User: The target is a helix-turn-helix DNA binding domain protein: MTPTEELFMEALSARARLGEPWWTYEANATNTRVAKSLESQGLITMLSAQVERTFRAALTPRGKAEWLTEGYTPPILNEARALLMVAADSLHDTAEGLGQWDDATEYVEYANDMVRHSLHAVLGRPDLIPGRYRDKAARVLERERMEGRI

The starting minibinder is: SIERLKAAKDYIQESKKVVDKIIKKLKKRGGNDKYVEKLEDLKDYLDAFEEIIDEEIEEEEEEEEEEEQ

The two are predicted to dock like this:
């Protein structure tokens, strides 16, 4: 991605964060070249106006996933994020306090993994949730169920 | 999106279930009162989180219905 393409994406993302999902651009050579390149990369969608002097652009779902999650959190979800961060810190401290040899520590770590996955989902980054944690989590719960502890 | 918010809620519901079992285990075992208190406080934070997420899901469902009209 070129520096000019990065600037275009940063500007479009900033407008999207302000509630402007489409933005109108002058169809000069630079804007048109950059927008067509970003569209070919699957990051934006162009709409041609009836007049070739302008076009509109918006982020694709992939563009939103890659660019809108950088530091943006809707105001209501800032509080939700803070609650999850406090929960994650509490679970982390509890696991450290119990120590690696305590048989409860593995379950505390699993609960914390679920909090972190929730945080990534709230932030719009489900790609940051590793499948390994899901597999480990499933095994822990099944063992507890078999042993009658849950 | 509504789907990501629902996934976030599902993860927290799973975490709460496990936290409940940890609390019961530590209370039965004894000698871990400070961790039990921390985990019970944590459950309150997770409940507050779910309340916020439920409100946001409801608002987004209303917005989607309006856009489809």
């Amino acid at each position: 991605m070129t520096p000019t393409e990065e600037l275009f994406m940063e500007a479009l993302s900033a407008r999207a964060r302000l509630g402007e999902p489409w933005w109108t651009y002058e169809a000069n050579a630079t804007n048109t070249r950059v927008a067509k390149s970003l569209e070919s990369q699957g990051l934006i969608t162009m709409l041609s106006a009836q007049v070739e002097r302008t076009f509109r652009a918006a982020l694709t779902p992939r563009g939103k996933a890659e660019w809108l999650t950088e530091g943006y959190t809707p105001p209501i979800l800032n509080e939700a994020r803070a609650l999850l961060m406090v929960a994650a810190d509490s679970l982390h401290d509890t696991a450290e306090g119990l120590g690696q040899w305590d048989d409860a520590t593995e379950y505390v770590e699993y609960a914390n993994d679920m909090v972190r996955h929730s945080l990534h989902a709230v932030l719009g980054r489900p790609d940051l949730i590793p499948g390994r944690y899901r597999d480990k989590a499933a095994r822990v719960l099944e063992r507890e169920r078999m042993e009658g502890r849950i | 999106s509504i789907e990501r918010l629902k996934a976030a809620k599902d993860y927290i519901q799973e975490s709460k279930k496990v936290v409940d079992k940890i609390i019961k285990k530590l209370k039965k075992r004894g000698g871990n009162d400070k961790y039990v208190e921390k985990l019970e406080d944590l459950k309150d934070y997770l409940d507050a989180f779910e309340e916020i997420i439920d409100e946001e899901i409801e608002e987004e469902e209303e917005e989607e219905e309006e856009e489809e009209q």

Where do they meet?

Reply: The binder lays two helices against a mostly helical surface. Its first helix follows the target from Asp102 to Val122, and its second follows the target from Ile76 to Leu98. All structures and outcomes here are predictions from a model, untested by experiment.

User: What happens if the binder takes Leu5Lys, Ile12Glu and Leu42Asn together?

Reply: This variant is expected to be a much weaker binder, and the model cannot place it reliably. In the starting design, our baseline, Ile12 rests against the target's Leu84, Val115 and Ser118, Leu42 meets its Ala87 and Leu91, and Leu5 grazes its Leu77. Polar side chains probably suit these oily patches poorly, though no single edit can be blamed.

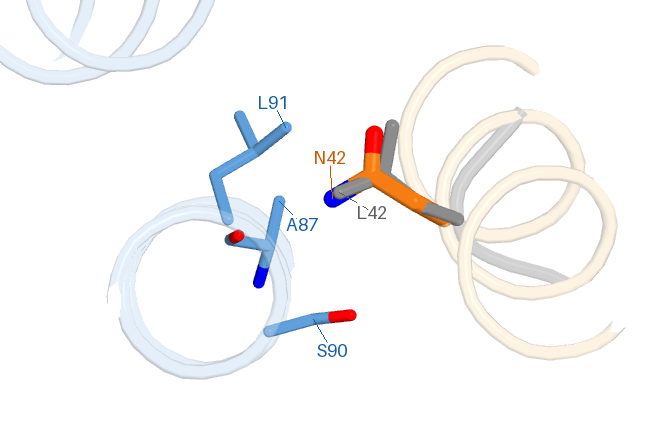
Leu42Asn overlaid on the baseline pose near Ala87, Ser90 and Leu91, with the old side chain in gray, the new in orange and target residues in blue. These views use one predicted model apiece and draw its polar contacts as dashes; the discussion ignores those that don't recur across predictions.

User: What about Tyr45Trp, in the second helix?

Reply: The calculation strongly disfavors it. Tyr45 lies against the target's Leu83 and Val86, whereas the variant has no dependable binding position. Tryptophan is also aromatic, but its double ring may be too bulky here, and it lacks tyrosine's hydroxyl.

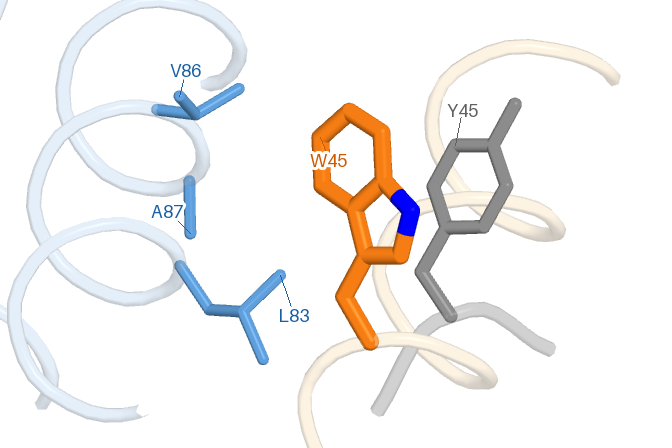
Tyr45Trp beside the target's Leu83, Val86 and Ala87.

User: How do Glu14Gln and Arg29Lys fare?

Reply: A much weaker binder is expected, with no trustworthy docking. Glu14 hydrogen-bonds to the target's Tyr110 and touches its Met114, while Arg29 forms salt bridges with its Asp102 and Asp103. Glutamine gives up a charge, and lysine lacks arginine's broad, forked tip. Either difference could matter.

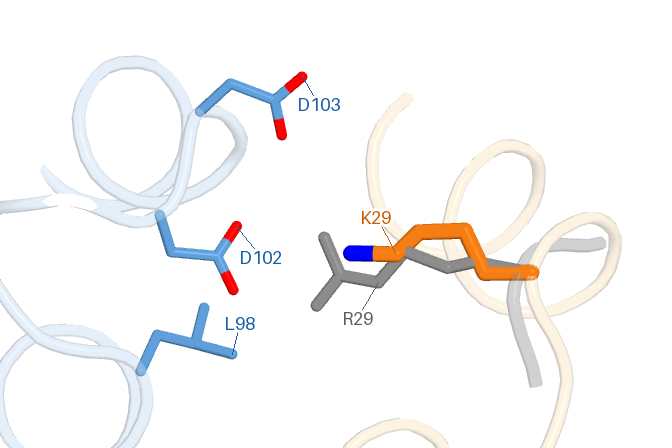
Arg29Lys overlaid on the baseline pose near the target's Leu98, Asp102 and Asp103.

User: And Leu5Gly with Ile12Met and Ile52Val?

Reply: These are heavily disfavored by the calculation, which leaves the binder's placement uncertain. Valine shortens the side chain that meets the target's Ile76, Glu79 and Ala80. Methionine replaces the branched Ile12 with a flexible chain, and glycine tends to loosen helices. Poorer packing is plausible, but the effects cannot be separated.

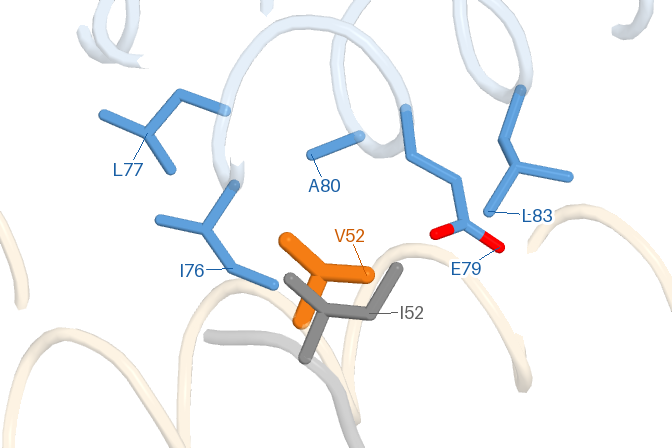
Ile52Val overlaid on the baseline pose near the target's Ile76, Glu79, Ala80 and Leu83.

User: What do Lys25Arg and Glu56Ser do?

Reply: They are expected to make a far weaker binder, again without a reliable pose. Lys25 pairs with the target's Asp103 and touches its Ala104, and Glu56 leans on its Ile76. Arginine keeps the charge but changes the shape, while serine is shorter and less suited to helices. The contacts do not readily explain so large a drop.

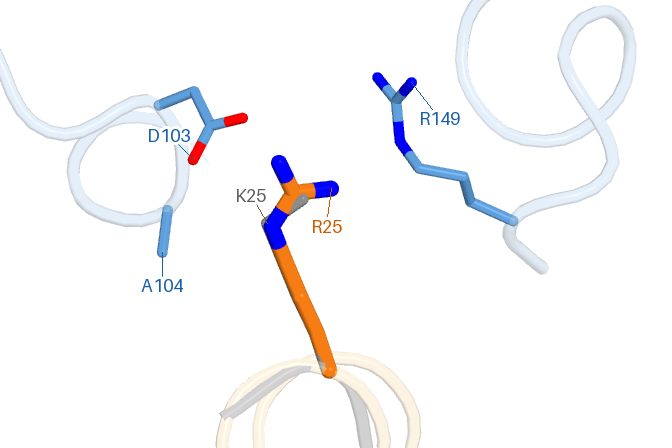
Lys25Arg overlaid on the baseline pose near the target's Asp103, Ala104 and Arg149.

User: How does a variant with Ala7Met, Tyr11Phe and Glu56Gln compare?

Reply: It is expected to be a much stronger binder, and all three edits enter the baseline. Ala7 had no consistent partner, but Met7 reaches the target's Ala121. Phe11 keeps tyrosine's contacts with the target's Met114, His117, Ser118 and Ile129, and adds Tyr133. The binder's Arg4 also gains the target's Gly124, while Gln56 only brushes its Ile76. Extra nonpolar packing from the first helix may explain the gain, though no edit is isolated.

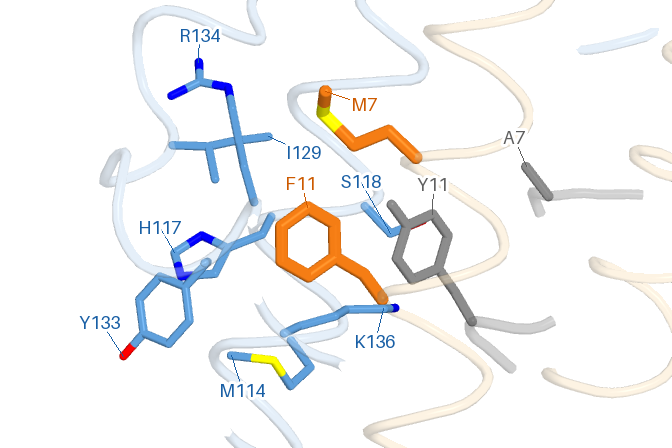
Tyr11Phe and Ala7Met near the target's Met114, His117, Ser118, Ile129 and Tyr133.

User: What does Glu66Leu do?

Reply: Predicted binding is essentially unchanged, so the baseline stays. Near the end of the second helix, neither side chain holds a contact with the target. The binder's Glu14 picks up the target's Leu141, to no evident benefit.

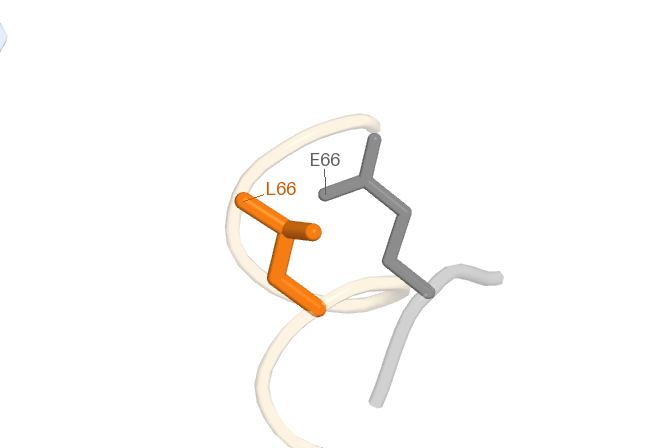
Glu66Leu, with no target residue near enough to draw.

User: What about Asp10Ala, Val18Ser and Tyr35Asp?

Reply: The calculation disfavors this variant by a wide margin. Tyr35 covered the target's Thr94, Gly97 and Leu98 and hydrogen-bonded to the Gly97 backbone, and Asp35 keeps none of that. Ser18 trades valine's packing on the target's Tyr107 for a hydrogen bond to its backbone, while retaining Tyr110 and Ala111. Position 10 has no steady partner either way. A few contacts appear elsewhere, but the lost nonpolar packing probably outweighs them.

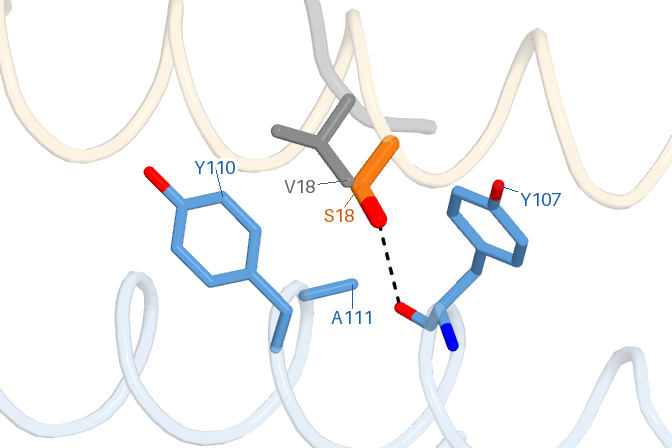
Val18Ser beside the target's Tyr107, Tyr110 and Ala111.

User: And Asp10Leu with Tyr35Glu?

Reply: This pair is favored by the calculation, and both edits join the baseline. Unlike aspartate or alanine, Leu10 reaches a hydrophobic patch formed by the target's Ala137, Val140 and Leu141. Glu35 loses the target's Gly97 but still lies on Thr94 and Leu98, presumably because it is one carbon longer than aspartate. The binder's Met7 and Leu39 gain contacts, while its Arg4 and Lys25 lose some. The new patch is a likely contributor, but the edits share the result.

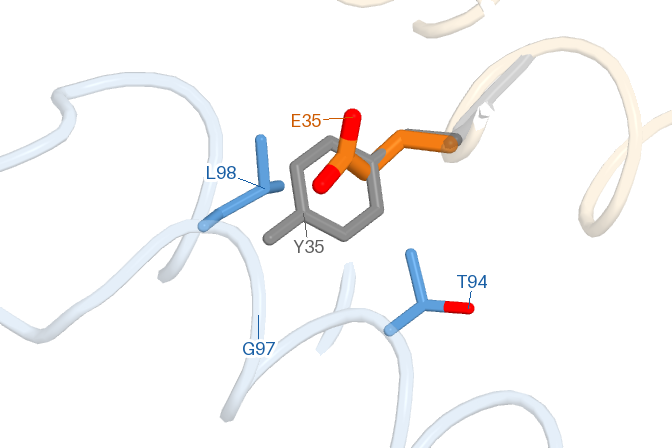
Tyr35Glu near the target's Thr94, Gly97 and Leu98, with the earlier binder overlaid on the new pose.

User: What comes of Ala8Val and Arg29Met?

Reply: The expectation is a much weaker binder, for which the model finds no convincing position. Ala8 sits against the target's Ser118 and hydrogen-bonds to it through its own backbone, so a branched valine may crowd that close approach. Methionine cannot form Arg29's salt bridges to the target's Asp102 and Asp103. Either edit could be responsible.

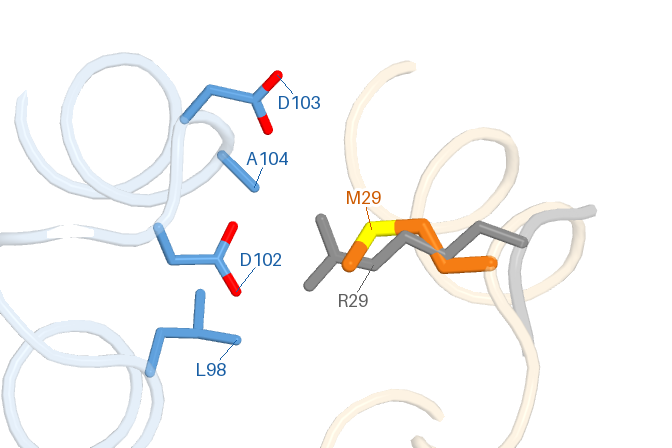
Arg29Met overlaid on the baseline pose near the target's Asp102, Asp103 and Ala104.

User: What about reversing a charge with Lys6Glu?

Reply: The calculation has no real preference, and the baseline keeps Lys6. Both side chains touch the target's Leu141, and glutamate adds a salt bridge to its Arg145. Such a pair may earn little because water already solvates both charges well.

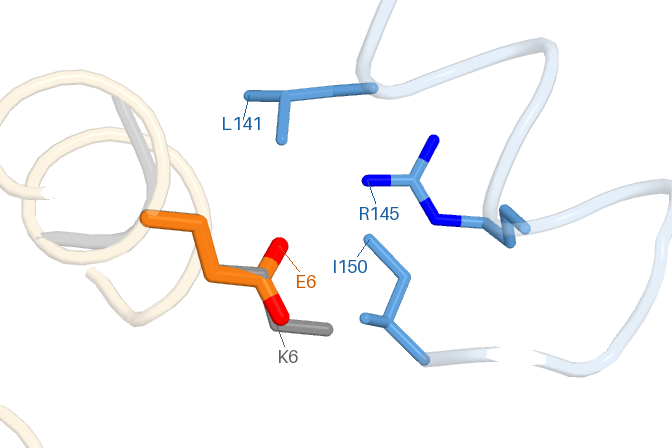
Lys6Glu near the target's Leu141, Arg145 and Ile150.

User: How does Phe11Gln fare?

Reply: It is expected to be a far weaker binder. Gln11 still meets the target's Met114, His117 and Ser118, and adds a hydrogen bond to His117. However, it loses Ile129, Tyr133 and Ala137, which the ring touched in the baseline. The binder's Lys38 and Tyr45 also each lose a hydrogen bond. This single edit suggests that the pocket needs a large nonpolar surface more than a polar partner.

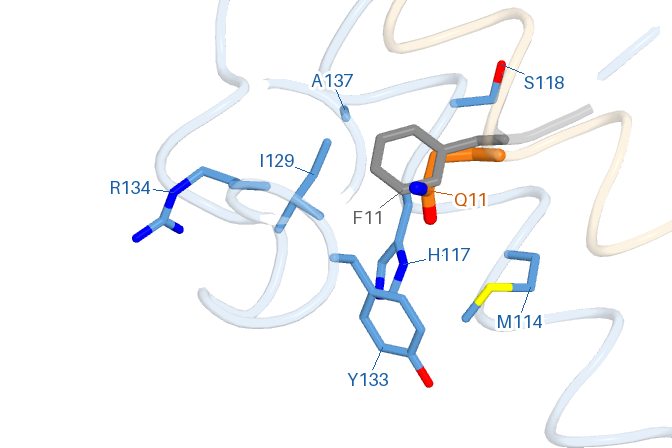
Phe11Gln among the target's Met114, His117, Ile129, Tyr133 and Ala137.

User: What if Arg4Trp, Ala8Tyr and Leu42Met go in together?

Reply: The calculation strongly disfavors them and yields no reliable complex. Tryptophan probably cannot reproduce Arg4's hydrogen bond to the backbone of the target's Val122. Tyrosine puts a large ring where Ala8 fits closely against the target's Ser118, and methionine reshapes the contact with its Ala87 and Leu91. Crowding at position 8 would fit the valine variant too, but neither isolates it.

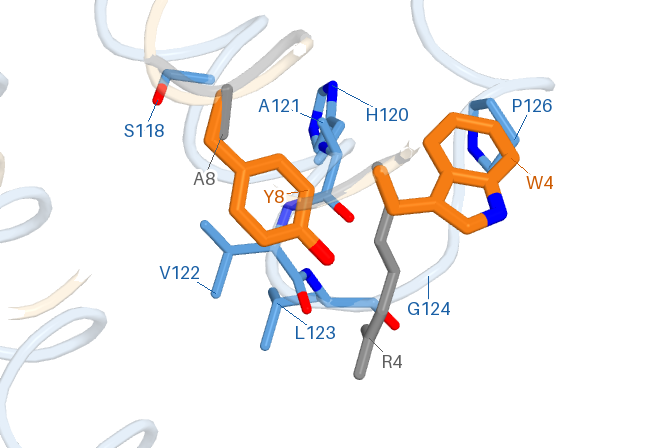
Arg4Trp and Ala8Tyr overlaid on the baseline pose near the target's Ser118, Ala121, Val122 and Gly124.

User: What does Glu66Leu do on the current baseline?

Reply: Once more, about the same binding is expected, and the edit is not kept. Position 66 stays clear of the target. The binder's Lys38 and Tyr45 lose hydrogen bonds to the backbone of the target's Met46 and Leu59, which suggests those bonds contribute little.

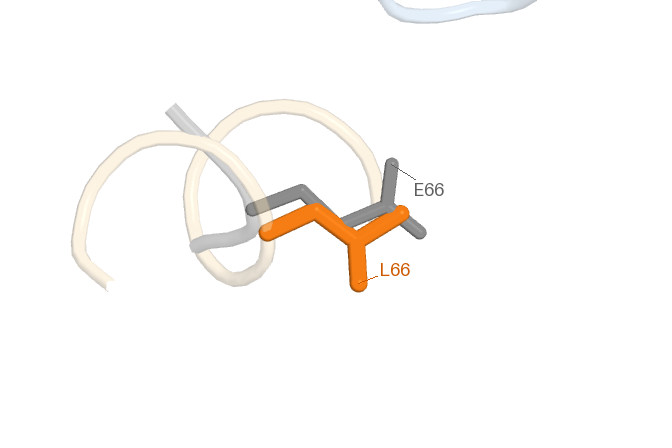
Glu66Leu with the earlier binder overlaid on the new pose and no target residue near enough to draw.

User: And Ile52Leu?

Reply: This variant is expected to be a stronger binder, and it becomes the baseline. Leucine meets the same target residues as isoleucine: Ile76, Glu79 and Ala80. Elsewhere, the binder's Glu55 gains the target's Ile76, Lys25 regains Ala104, and Arg4 recovers its hydrogen bond to the Ala121 backbone. Leucine branches farther from the backbone and suits helices better, which may let the binder seat more snugly.

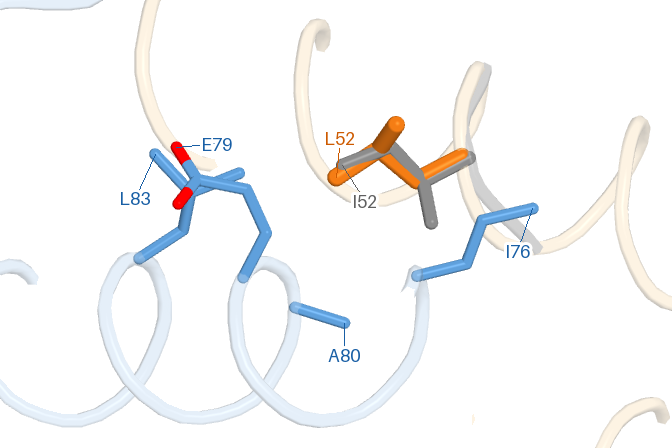
Ile52Leu beside the target's Ile76, Glu79, Ala80 and Leu83.

User: What about Ala8Gly, Ile12Gly and Glu35Leu?

Reply: Together they are heavily disfavored by the calculation. Gly8 keeps the backbone hydrogen bond to the target's Ser118 but loses the packing. Gly12 gives up the target's Leu84 and Val115 and only grazes Ser118. Leu35 touches the target's Thr94 and Leu98, just as glutamate did. Other contacts come and go, but the likeliest cause is that the glycines leave a gap and loosen the first helix.

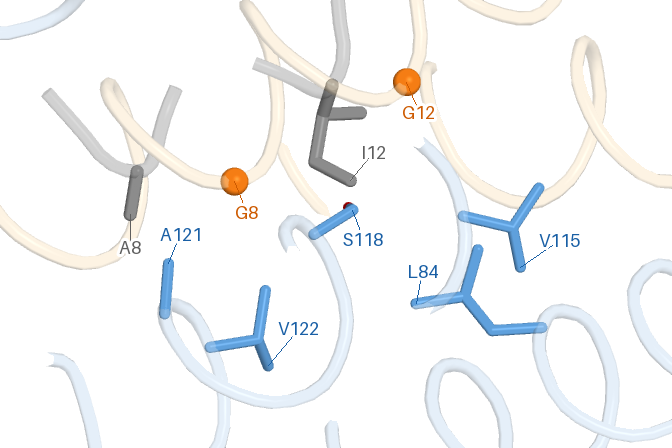
Ala8Gly and Ile12Gly near the target's Leu84, Val115 and Ser118.

User: Which design comes out best overall?

Reply: It carries Ala7Met, Asp10Leu, Tyr11Phe, Tyr35Glu, Ile52Leu and Glu56Gln. It is expected to be a much stronger binder than the starting design, and its interface is modelled with confidence. Its sequence is: SIERLKMAKLFIQESKKVVDKIIKKLKKRGGNDKEVEKLEDLKDYLDAFEELIDEQIEEEEEEEEEEEQ

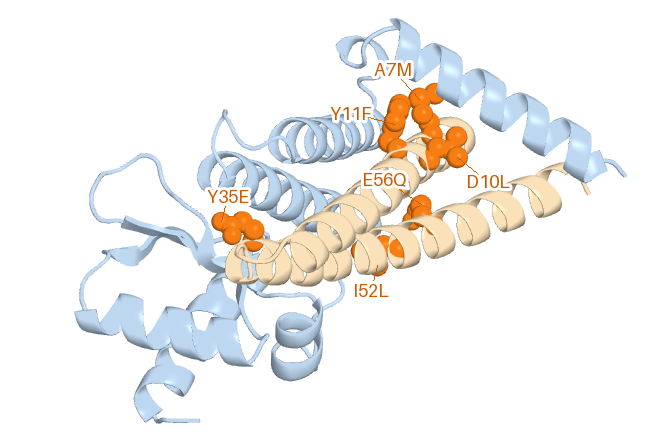
The whole final complex, with the target in pale blue, the binder in pale orange and side chains that differ from the start as orange spheres.

User: So what does this target want from a binder?

Reply: The predictions favor a broad nonpolar face with polar anchors at its ends. The clearest evidence comes from single edits: Phe11 is preferred to glutamine in the pocket around the target's Met114, Ile129 and Tyr133, Tyr45 to tryptophan over its Leu83 and Val86, and Leu52 to isoleucine against its Ile76 and Ala80.

Combined edits give less certain support for Met7 and Leu10 toward the target's helix around Ala137, a small Ala8 against its Ser118, and hydrophobic Ile12, Val18 and Leu42. Position 35 seems to need enough length to reach the target's Thr94 and Leu98. The best design also keeps Arg4 bonded to the target's backbone, Glu14 bonded to its Tyr110, and Lys25 and Arg29 facing its acidic Asp102 and Asp103 loop.

The predictions argue against bulk at position 8, glycines in the contact face, and trading nonpolar packing for a hydrogen bond. They show no benefit from a new salt bridge at position 6 or from a leucine at the distant position 66.